# Mutating a nanobody against a Neobacillus BRCT domain

The target was a BRCT domain-containing protein from Neobacillus, possibly just one domain of it.

Target sequence: MFDDNHTFFDKIIVFIGELQQLEIKTAMQKVVDLGGVIKSGVSSKTHYLVIGIQDKSLVCEDGLSTEGEKAYDLINKEINIKVINESQFMSLIGYL

Starting nanobody, numbered sequentially along the chain: EVQLVESGGGLVQAGGSLRLSCVASGIPDGSGLRAWYRQPPGNERDWVATIFDGFTRYADSVKGRFTVSRDNAKNTLYLQMNSLEPEDTATYYCWDNQNDIWGQGTLVTVSS

A model of the two together, with the target as the first chain:
Amino acid sequence: MFDDNHTFFDKIIVFIGELQQLEIKTAMQKVVDLGGVIKSGVSSKTHYLVIGIQDKSLVCEDGLSTEGEKAYDLINKEINIKVINESQFMSLIGYL
Amino acid sequence: EVQLVESGGGLVQAGGSLRLSCVASGIPDGSGLRAWYRQPPGNERDWVATIFDGFTRYADSVKGRFTVSRDNAKNTLYLQMNSLEPEDTATYYCWDNQNDIWGQGTLVTVSS
Repeated sequence: MFDDNHTFFDKIIVFIGELQQLEIKTAMQKVVDLGGVIKSGVSSKTHYLVIGIQDKSLVCEDGLSTEGEKAYDLINKEINIKVINESQFMSLIGYL
Repeated sequence: EVQLVESGGGLVQAGGSLRLSCVASGIPDGSGLRAWYRQPPGNERDWVATIFDGFTRYADSVKGRFTVSRDNAKNTLYLQMNSLEPEDTATYYCWDNQNDIWGQGTLVTVSS
């Protein structure tokens, strides 16, 4: 179904918000099946940040969660974190 | 064959306005994270503004004066620059996060 040369192989992925087409647990299992590593928070070691639907009561002025703002701060320091939405994530795992 | 092409730069007097455009080609989905950076003459490249999925962020030095926006149908990123100051003089670059590519830059010169 998935092979060891997948884009997520040996990559650290963080999810924030809710996904509409998959339950978050299912999405995390797909990442693990592809050889990726799930972490709960963004760090300088993060490779991909998947942003789903965010609760507006929990986002900052710019519409990002605290973890989203942390990721953008790291990107501004030239740490290359790829920011993707659910549609892009679904394409990468072969559902689109 | 993914490309970003900036335009709209030029010479403008302090207090004036310019609108920069960045047209992307070879990127089928325009909803990813895009940003504007600028490099003043003789200085390092500085972050200016970021847009992702309609959400925007700005460097403190440009808040209230600059607005980033996006037209996904045209795969075009915009930077509206108002109340320009001489310190805004720089080459402005657009950047695509997903592909880690930069445009060629467009020069903005703000005279007093």

Nothing here was measured: every structure and outcome is a computed prediction.

## Trial 1: position 55

The first mutation was phenylalanine 55 to threonine, in the binder's CDR2 loop, where the ring had rested against target Gly63. The variant was superior by the score and became the working design.

Thr55 made no lasting contact, but the binder's framework gained a salt bridge from Arg45 to target Glu78 and a hydrogen bond from Trp47 to target Asn76. Losing the bulky ring may have let the nanobody settle more comfortably.

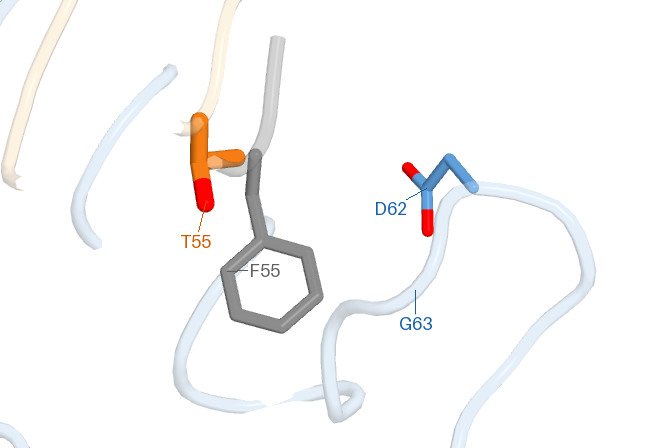
Phenylalanine 55 to threonine near target Asp62 and Gly63, with the old side chain gray, the new one orange and target residues blue. In every panel, a dashed line is a polar contact in that particular model; the text goes by what most predictions agree on, which may be fewer bonds.

## Trial 2: position 31

In CDR1, serine 31 to asparagine replaced a residue that had hydrogen-bonded to target Asn85. The score was essentially unchanged, and Ser31 stayed.

Asn31 only grazed target Gln88, so the serine's bond was apparently dispensable.

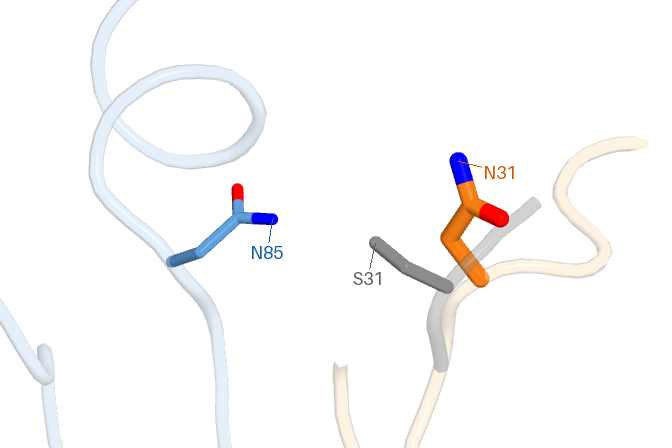
Serine 31 to asparagine beside target Asn85.

## Trial 3: positions 53, 57, 97 and 100

This trial combined aspartate 53 to isoleucine, arginine 57 to tyrosine, asparagine 97 to histidine and aspartate 100 to glutamate. In CDR2, Asp53 had brushed target Asn85, while Arg57 had paired with target Asp62 and lain against Leu64 and Tyr72. In CDR3, Asn97 had hydrogen-bonded to the target backbone at Ile81 and Val83, and Asp100 had skimmed target Asn80 and Lys82.

By the score, the combination was far inferior, and no reliable binding pose emerged. Disturbing a salt bridge and backbone bonds together may have been too much, though no single mutation could be blamed.

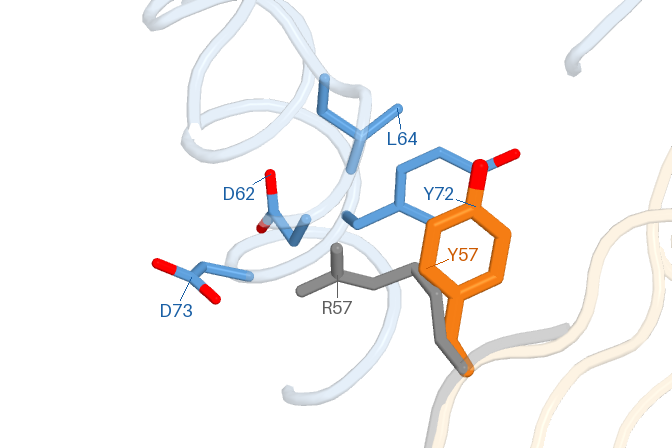
Arginine 57 to tyrosine, overlaid near target Asp62, Leu64, Tyr72 and Asp73.

## Trial 4: position 53

Aspartate 53 to asparagine removed the charge from a residue in faint contact with target Asn85. It proved inferior by the score and was dropped.

Asn53 had no consistent partner, although binder Gln98 gained a hydrogen bond to target Gln88. These small contact changes did not explain the decline.

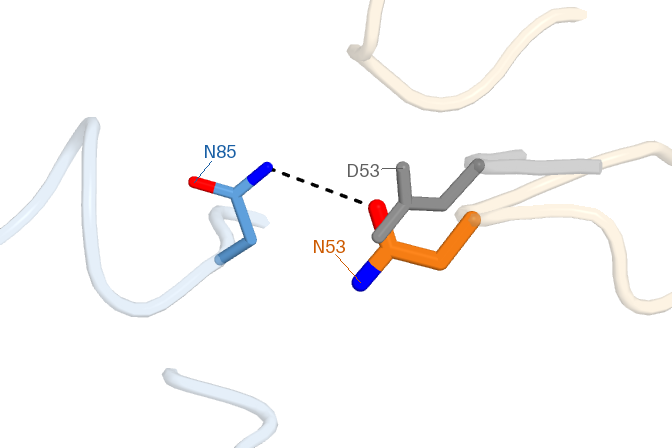
Aspartate 53 to asparagine beside target Asn85.

## Trial 5: position 100

Aspartate 100 to arginine reversed the charge of a residue that had only skimmed target Asn80 and Lys82. The result, superior by the score, became the working design.

Arg100 lay against both and hydrogen-bonded to the Asn80 backbone, despite sitting near the lysine's positive charge. Binder Arg57 gained a salt bridge to target Asp73, binder Trp95 met target Ile79, and binder Tyr37 moved its hydrogen bond from the backbone of target Ile75 to that of Asn76. Binder Arg45 lost its salt bridge, and binder Leu33 left target Tyr72. The benefit may have come from this wider resettling more than from the arginine's own contacts.

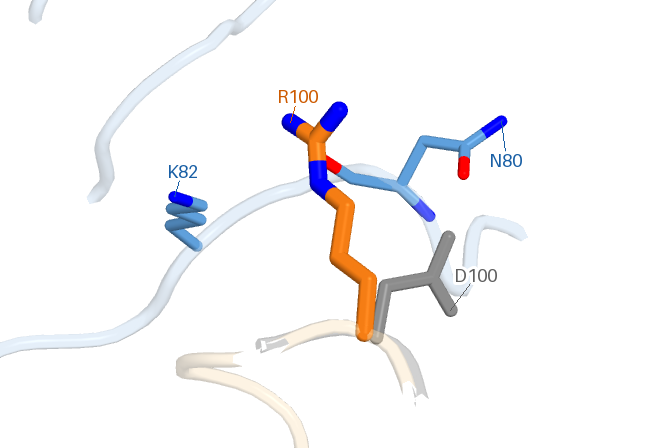
Aspartate 100 to arginine beside target Asn80 and Lys82.

## Trial 6: positions 30, 31, 32 and 98

Glycine 30 to serine, serine 31 to asparagine and glycine 32 to asparagine came together with glutamine 98 to tryptophan. Gly30 had had no regular partner, Ser31 and Gly32 had grazed target Gln88, and Gln98 had made a backbone hydrogen bond to target Lys82. This set was superior by the score, and all four mutations were carried forward.

Trp98 kept the backbone bond and nestled against target Tyr48, Lys82, Ile84 and Leu92, a largely nonpolar patch suited to a broad ring. Asn32 hydrogen-bonded to target Gln88, while Ser30 and Asn31 added no firm contacts. Trp98 and Asn32 were plausible contributors, but neither was tested alone.

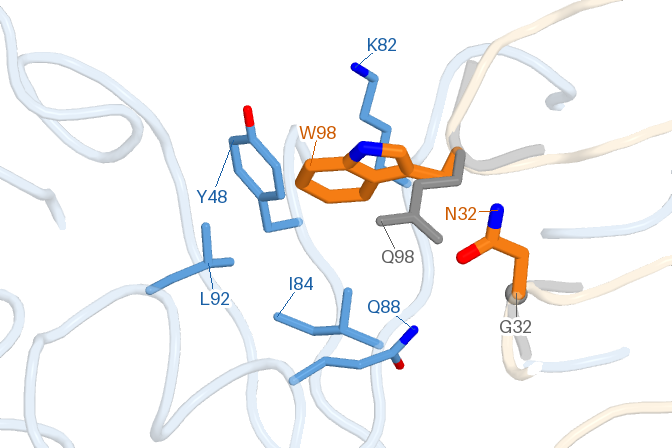
Glutamine 98 to tryptophan and glycine 32 to asparagine, with target Tyr48, Lys82, Ile84, Gln88 and Leu92.

## Trial 7: position 52

Phenylalanine 52 to leucine replaced a CDR2 ring that had pressed against target Ile51, Val83, Ile84 and Asn85. The leucine version was inferior by the score, so the ring remained.

Leu52 made only glancing contact with target Ile51, Tyr72 and Val83. Although hydrophobic, it probably lacked the reach and flat face to cover this surface.

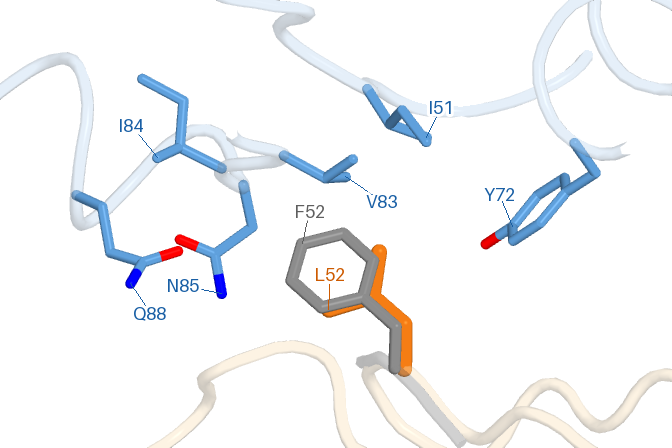
Phenylalanine 52 to leucine among target Ile51, Tyr72, Val83, Ile84 and Asn85.

## Trial 8: positions 31, 53, 55 and 100

The mutations were asparagine 31 to serine, aspartate 53 to glutamate, threonine 55 to tryptophan and arginine 100 to lysine. Asn31 and Thr55 had brushed target Gln88 and Tyr72, respectively. Asp53 by now hydrogen-bonded to target Asn85, and Arg100 to the backbone of target Asn80. Together the changes were far inferior by the score.

Yet Glu53 kept its bond, Lys100 bonded to the target backbone from Ile79 to Ile81, and Trp55 covered target Asp62, Gly63 and Leu64. The contacts offered no clear explanation, though trial 1 made renewed bulk at position 55 a suspect.

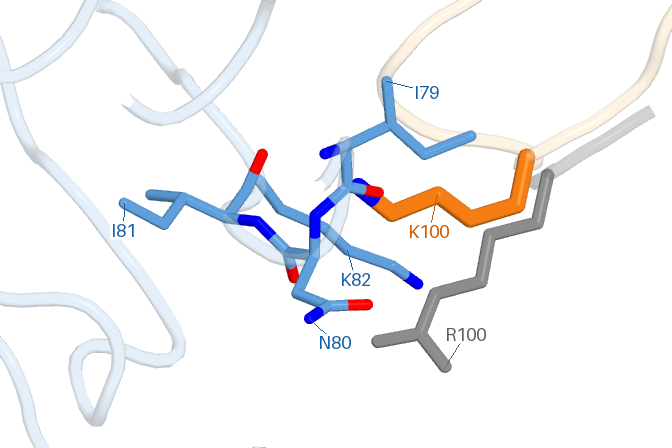
Arginine 100 to lysine beside target Ile79, Asn80, Ile81 and Lys82.

## Trial 9: position 57

Arginine 57 to isoleucine replaced a side chain that had lain along target Leu64 and Tyr72 and formed a salt bridge with Asp73. The score rated this variant far inferior.

The binder shifted, and Ile57 met target Lys25 instead. Arginine's long stem and charged tip had probably helped hold the nanobody in place.

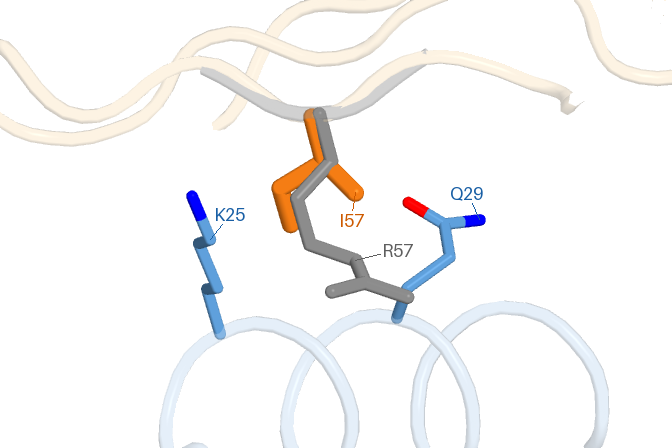
Arginine 57 to isoleucine, overlaid near target Lys25 and Gln29.

## Trial 10: positions 52, 53, 98 and 100

Phenylalanine 52 to leucine and aspartate 53 to tyrosine were joined by tryptophan 98 to glutamine and arginine 100 to leucine. The first pair had contacted the target around Asn85, and the second around Lys82. The outcome was far inferior by the score.

In a displaced pose, Leu52 met target Tyr72 and Tyr53 met target Ile51. Gln98 bonded to target Lys82 and Gln88 but left the nonpolar patch, while Leu100 still touched target Asn80 and Lys82. Giving up two well-seated rings was a likely cause.

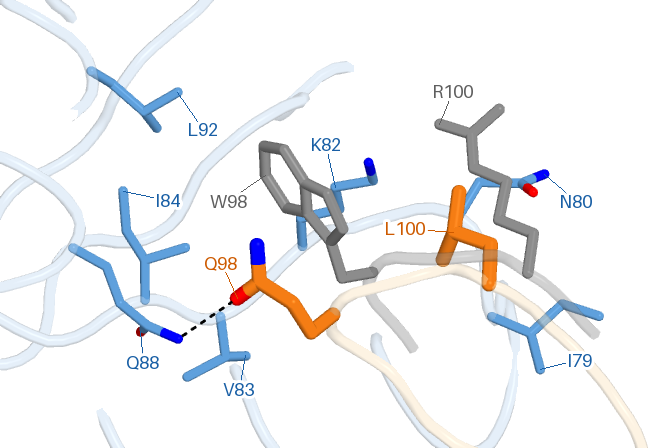
Tryptophan 98 to glutamine and arginine 100 to leucine, with target Asn80, Lys82, Ile84, Gln88 and Leu92.

## Trial 11: position 57

Arginine 57 to phenylalanine put a ring in place of the side chain that had spanned target Leu64, Tyr72 and Asp73. It was far inferior by the score.

The nanobody adopted a different pose, with Phe57 against target Lys25 and Met28. Like isoleucine, phenylalanine could not pair with an aspartate, which suggested that nonpolar contact alone was insufficient here.

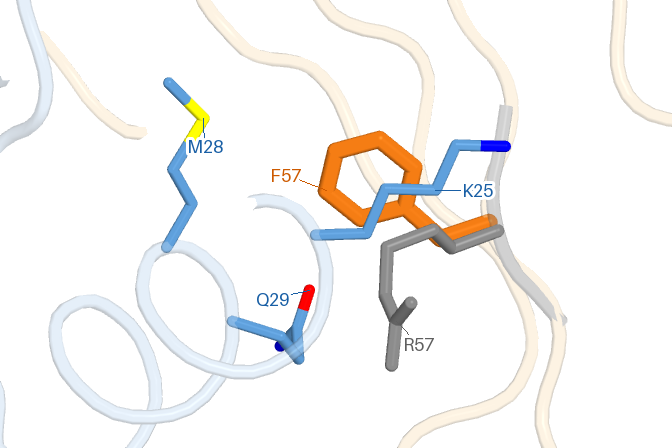
Arginine 57 to phenylalanine, overlaid near target Lys25, Met28 and Gln29.

## Trial 12: position 97

Asparagine 97 to lysine altered the residue that had bonded to the backbone of target Ile81 and Val83 while resting against Lys82. By the score, lysine was far inferior.

The prediction gave no dependable pose. Asparagine's short amide can both donate and accept hydrogen bonds along a strand's edge, which a long lysine probably could not mimic.

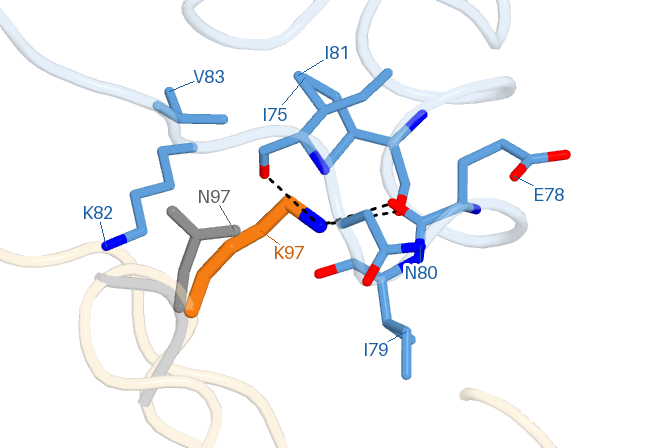
Asparagine 97 to lysine near target Ile81, Lys82 and Val83.

## Trial 13: positions 31, 53, 97 and 100

This variant carried asparagine 31 to glutamine, aspartate 53 to tyrosine, asparagine 97 to threonine and arginine 100 to glutamine. Asn31 had grazed target Gln88, Asp53 had bonded to target Asn85, and Asn97 and Arg100 had held the target backbone between Asn80 and Val83. It came out far inferior by the score.

The binder could not be placed with confidence. Losing Asn97 was one plausible cause among the four changes.

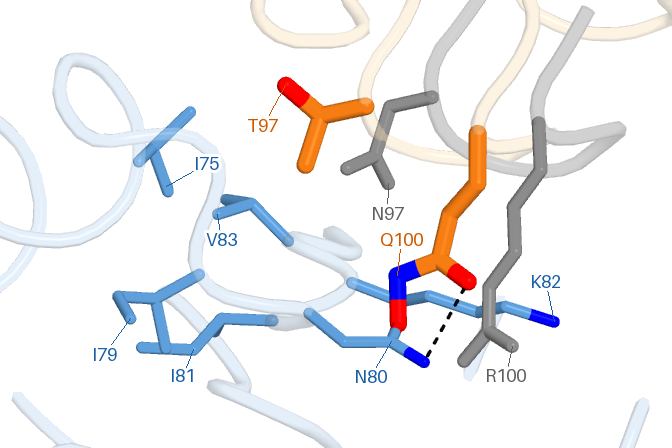
Asparagine 97 to threonine and arginine 100 to glutamine, near target Asn80, Ile81, Lys82 and Val83.

## Trial 14: positions 31, 53, 95 and 98

Asparagine 31 to threonine and aspartate 53 to leucine accompanied tryptophan 95 to methionine and tryptophan 98 to isoleucine. The polar pair had sat by target Gln88 and Asn85. In CDR3, Trp95 had leaned on target Ile79, and Trp98 on the patch around target Ile84. The score placed this set far below the working design.

No convincing pose was found. The smaller replacements may have left the tryptophans' sites underfilled, and leucine could not supply Asp53's hydrogen bond.

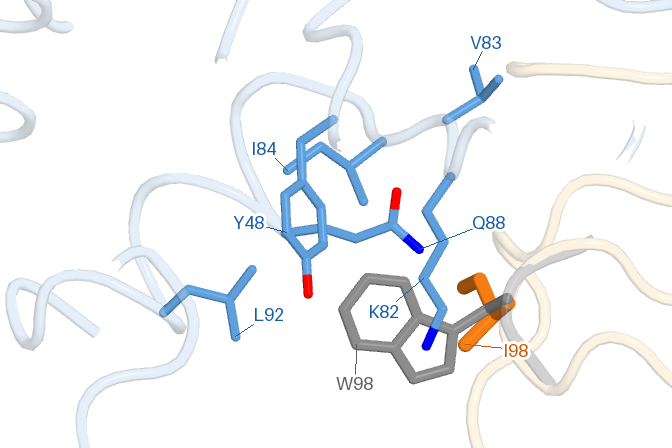
Tryptophan 98 to isoleucine, overlaid near target Tyr48, Lys82, Ile84 and Leu92.

## Trial 15: position 97

Asparagine 97 to threonine, now on its own, replaced the amide bonded to the backbone of target Ile81 and Val83. The single mutation was far inferior by the score.

Thr97 touched target Lys82 but made neither bond. Being small and polar was apparently not enough without the amide's geometry.

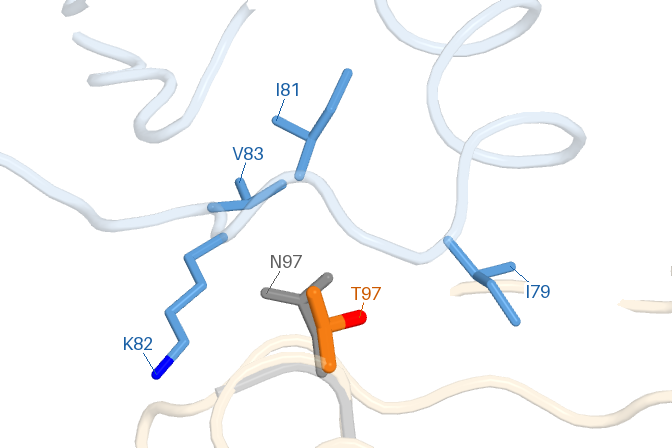
Asparagine 97 to threonine beside target Ile81, Lys82 and Val83.

## Trial 16: position 52

Phenylalanine 52 to isoleucine put a branched side chain where the ring had covered target Ile51 and Val83 through Asn85. This left the design far inferior by the score.

Ile52 only skimmed target Tyr72, Val83, Ile84 and Asn85. As with leucine, the smaller side chain seemed unable to fill the site.

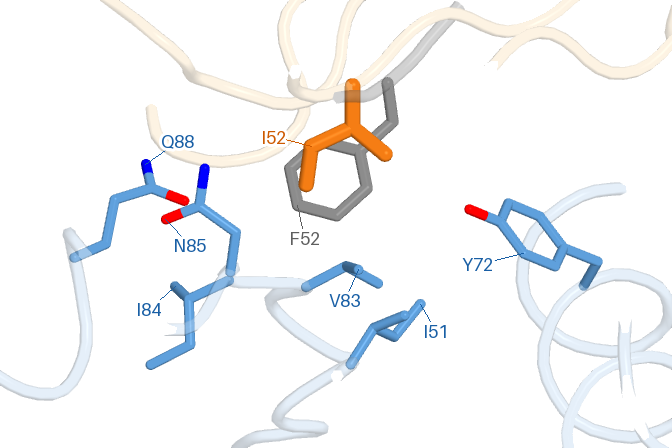
Phenylalanine 52 to isoleucine among target Ile51, Tyr72, Val83, Ile84 and Asn85.

## Trial 17: position 100

Arginine 100 to alanine trimmed a side chain that had lain against target Asn80 and Lys82 and bonded to the Asn80 backbone. The two designs were about level by the score, and Arg100 was retained.

Ala100 scarcely reached target Lys82, while binder Trp95 gained contact with target Ile75. The arginine's contacts may have been offset by repulsion from the lysine, and the gain in trial 5 perhaps owed more to removing aspartate.

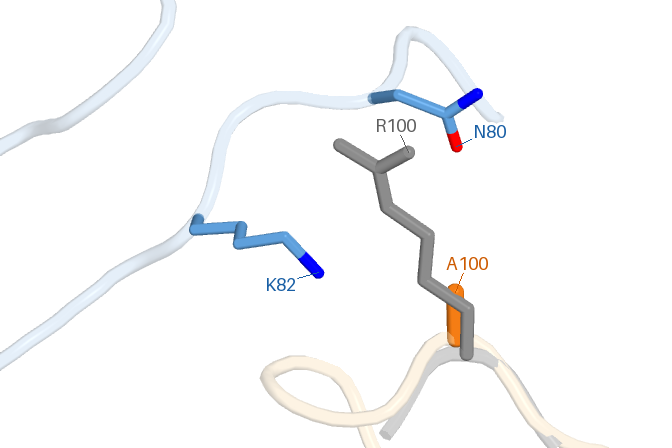
Arginine 100 to alanine beside target Asn80 and Lys82.

## Trial 18: positions 52, 53, 57 and 98

Phenylalanine 52 to leucine, aspartate 53 to glutamine, arginine 57 to lysine and tryptophan 98 to aspartate were made together. Phe52 and Trp98 had covered nonpolar target surfaces, Asp53 had bonded to target Asn85, and Arg57 had paired with target Asp73. The variant was far inferior by the score.

It had no trustworthy pose. Leu52 had already fared poorly alone, and aspartate was probably ill suited to Trp98's patch, so whether lysine could replace Arg57 remained open.

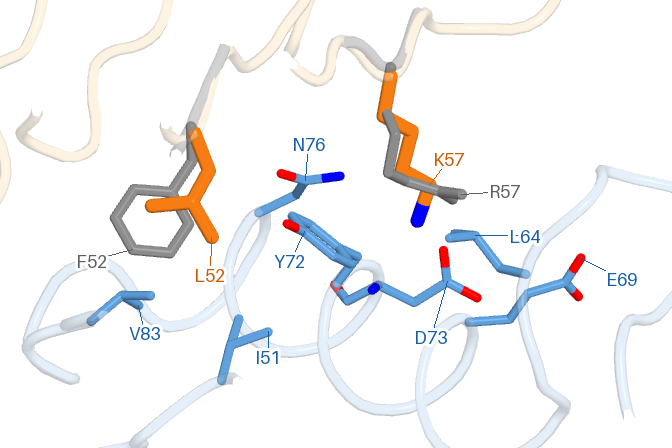
Phenylalanine 52 to leucine and arginine 57 to lysine, overlaid near target Ile51, Leu64, Tyr72, Asp73 and Val83.

## What this target wants from a binder

The best design came from trial 6 and carried Ser30, Asn31, Asn32, Thr55, Trp98 and Arg100. It was far superior to the start by the score, although its predicted interface was only moderately confident.

Final sequence: EVQLVESGGGLVQAGGSLRLSCVASGIPDSNNLRAWYRQPPGNERDWVATIFDGTTRYADSVKGRFTVSRDNAKNTLYLQMNSLEPEDTATYYCWDNWNRIWGQGTLVTVSS

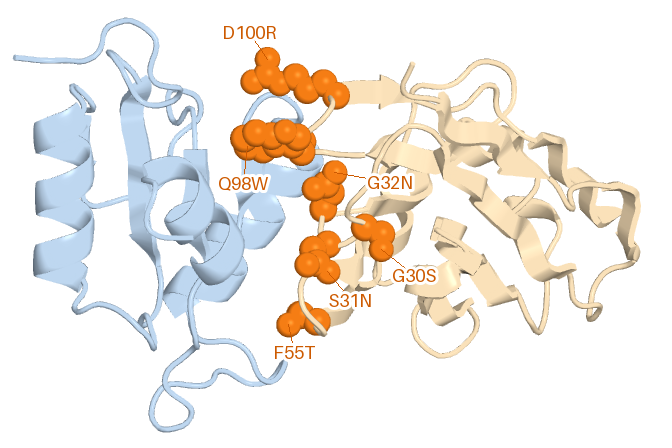
The final complex, with the target pale blue, the binder pale orange and side chains that differ from the start as orange spheres.

The predictions most clearly favored three binder residues: Phe52 for a flat ring over target Ile51 and Val83 through Asn85, Arg57 for a long, positive side chain reaching past target Tyr72 to Asp73, and Asn97 for an amide matched to the target backbone at Ile81 and Val83. They also preferred aspartate to asparagine at position 53, beside target Asn85.

Trp98 on the patch around target Ile84 and Leu92, and Asn32 bonded to target Gln88, were favored only as part of a group. Binder Leu33, Tyr37, Trp47 and Trp95 supplied further modelled contacts but were never tested singly. Position 31 tolerated serine or asparagine, and position 100 arginine or alanine.

The predictions argued against smaller aliphatic residues at 52, nonpolar ones at 57, lysine or threonine at 97, aspartate at 100 and, more tentatively, large rings at 55.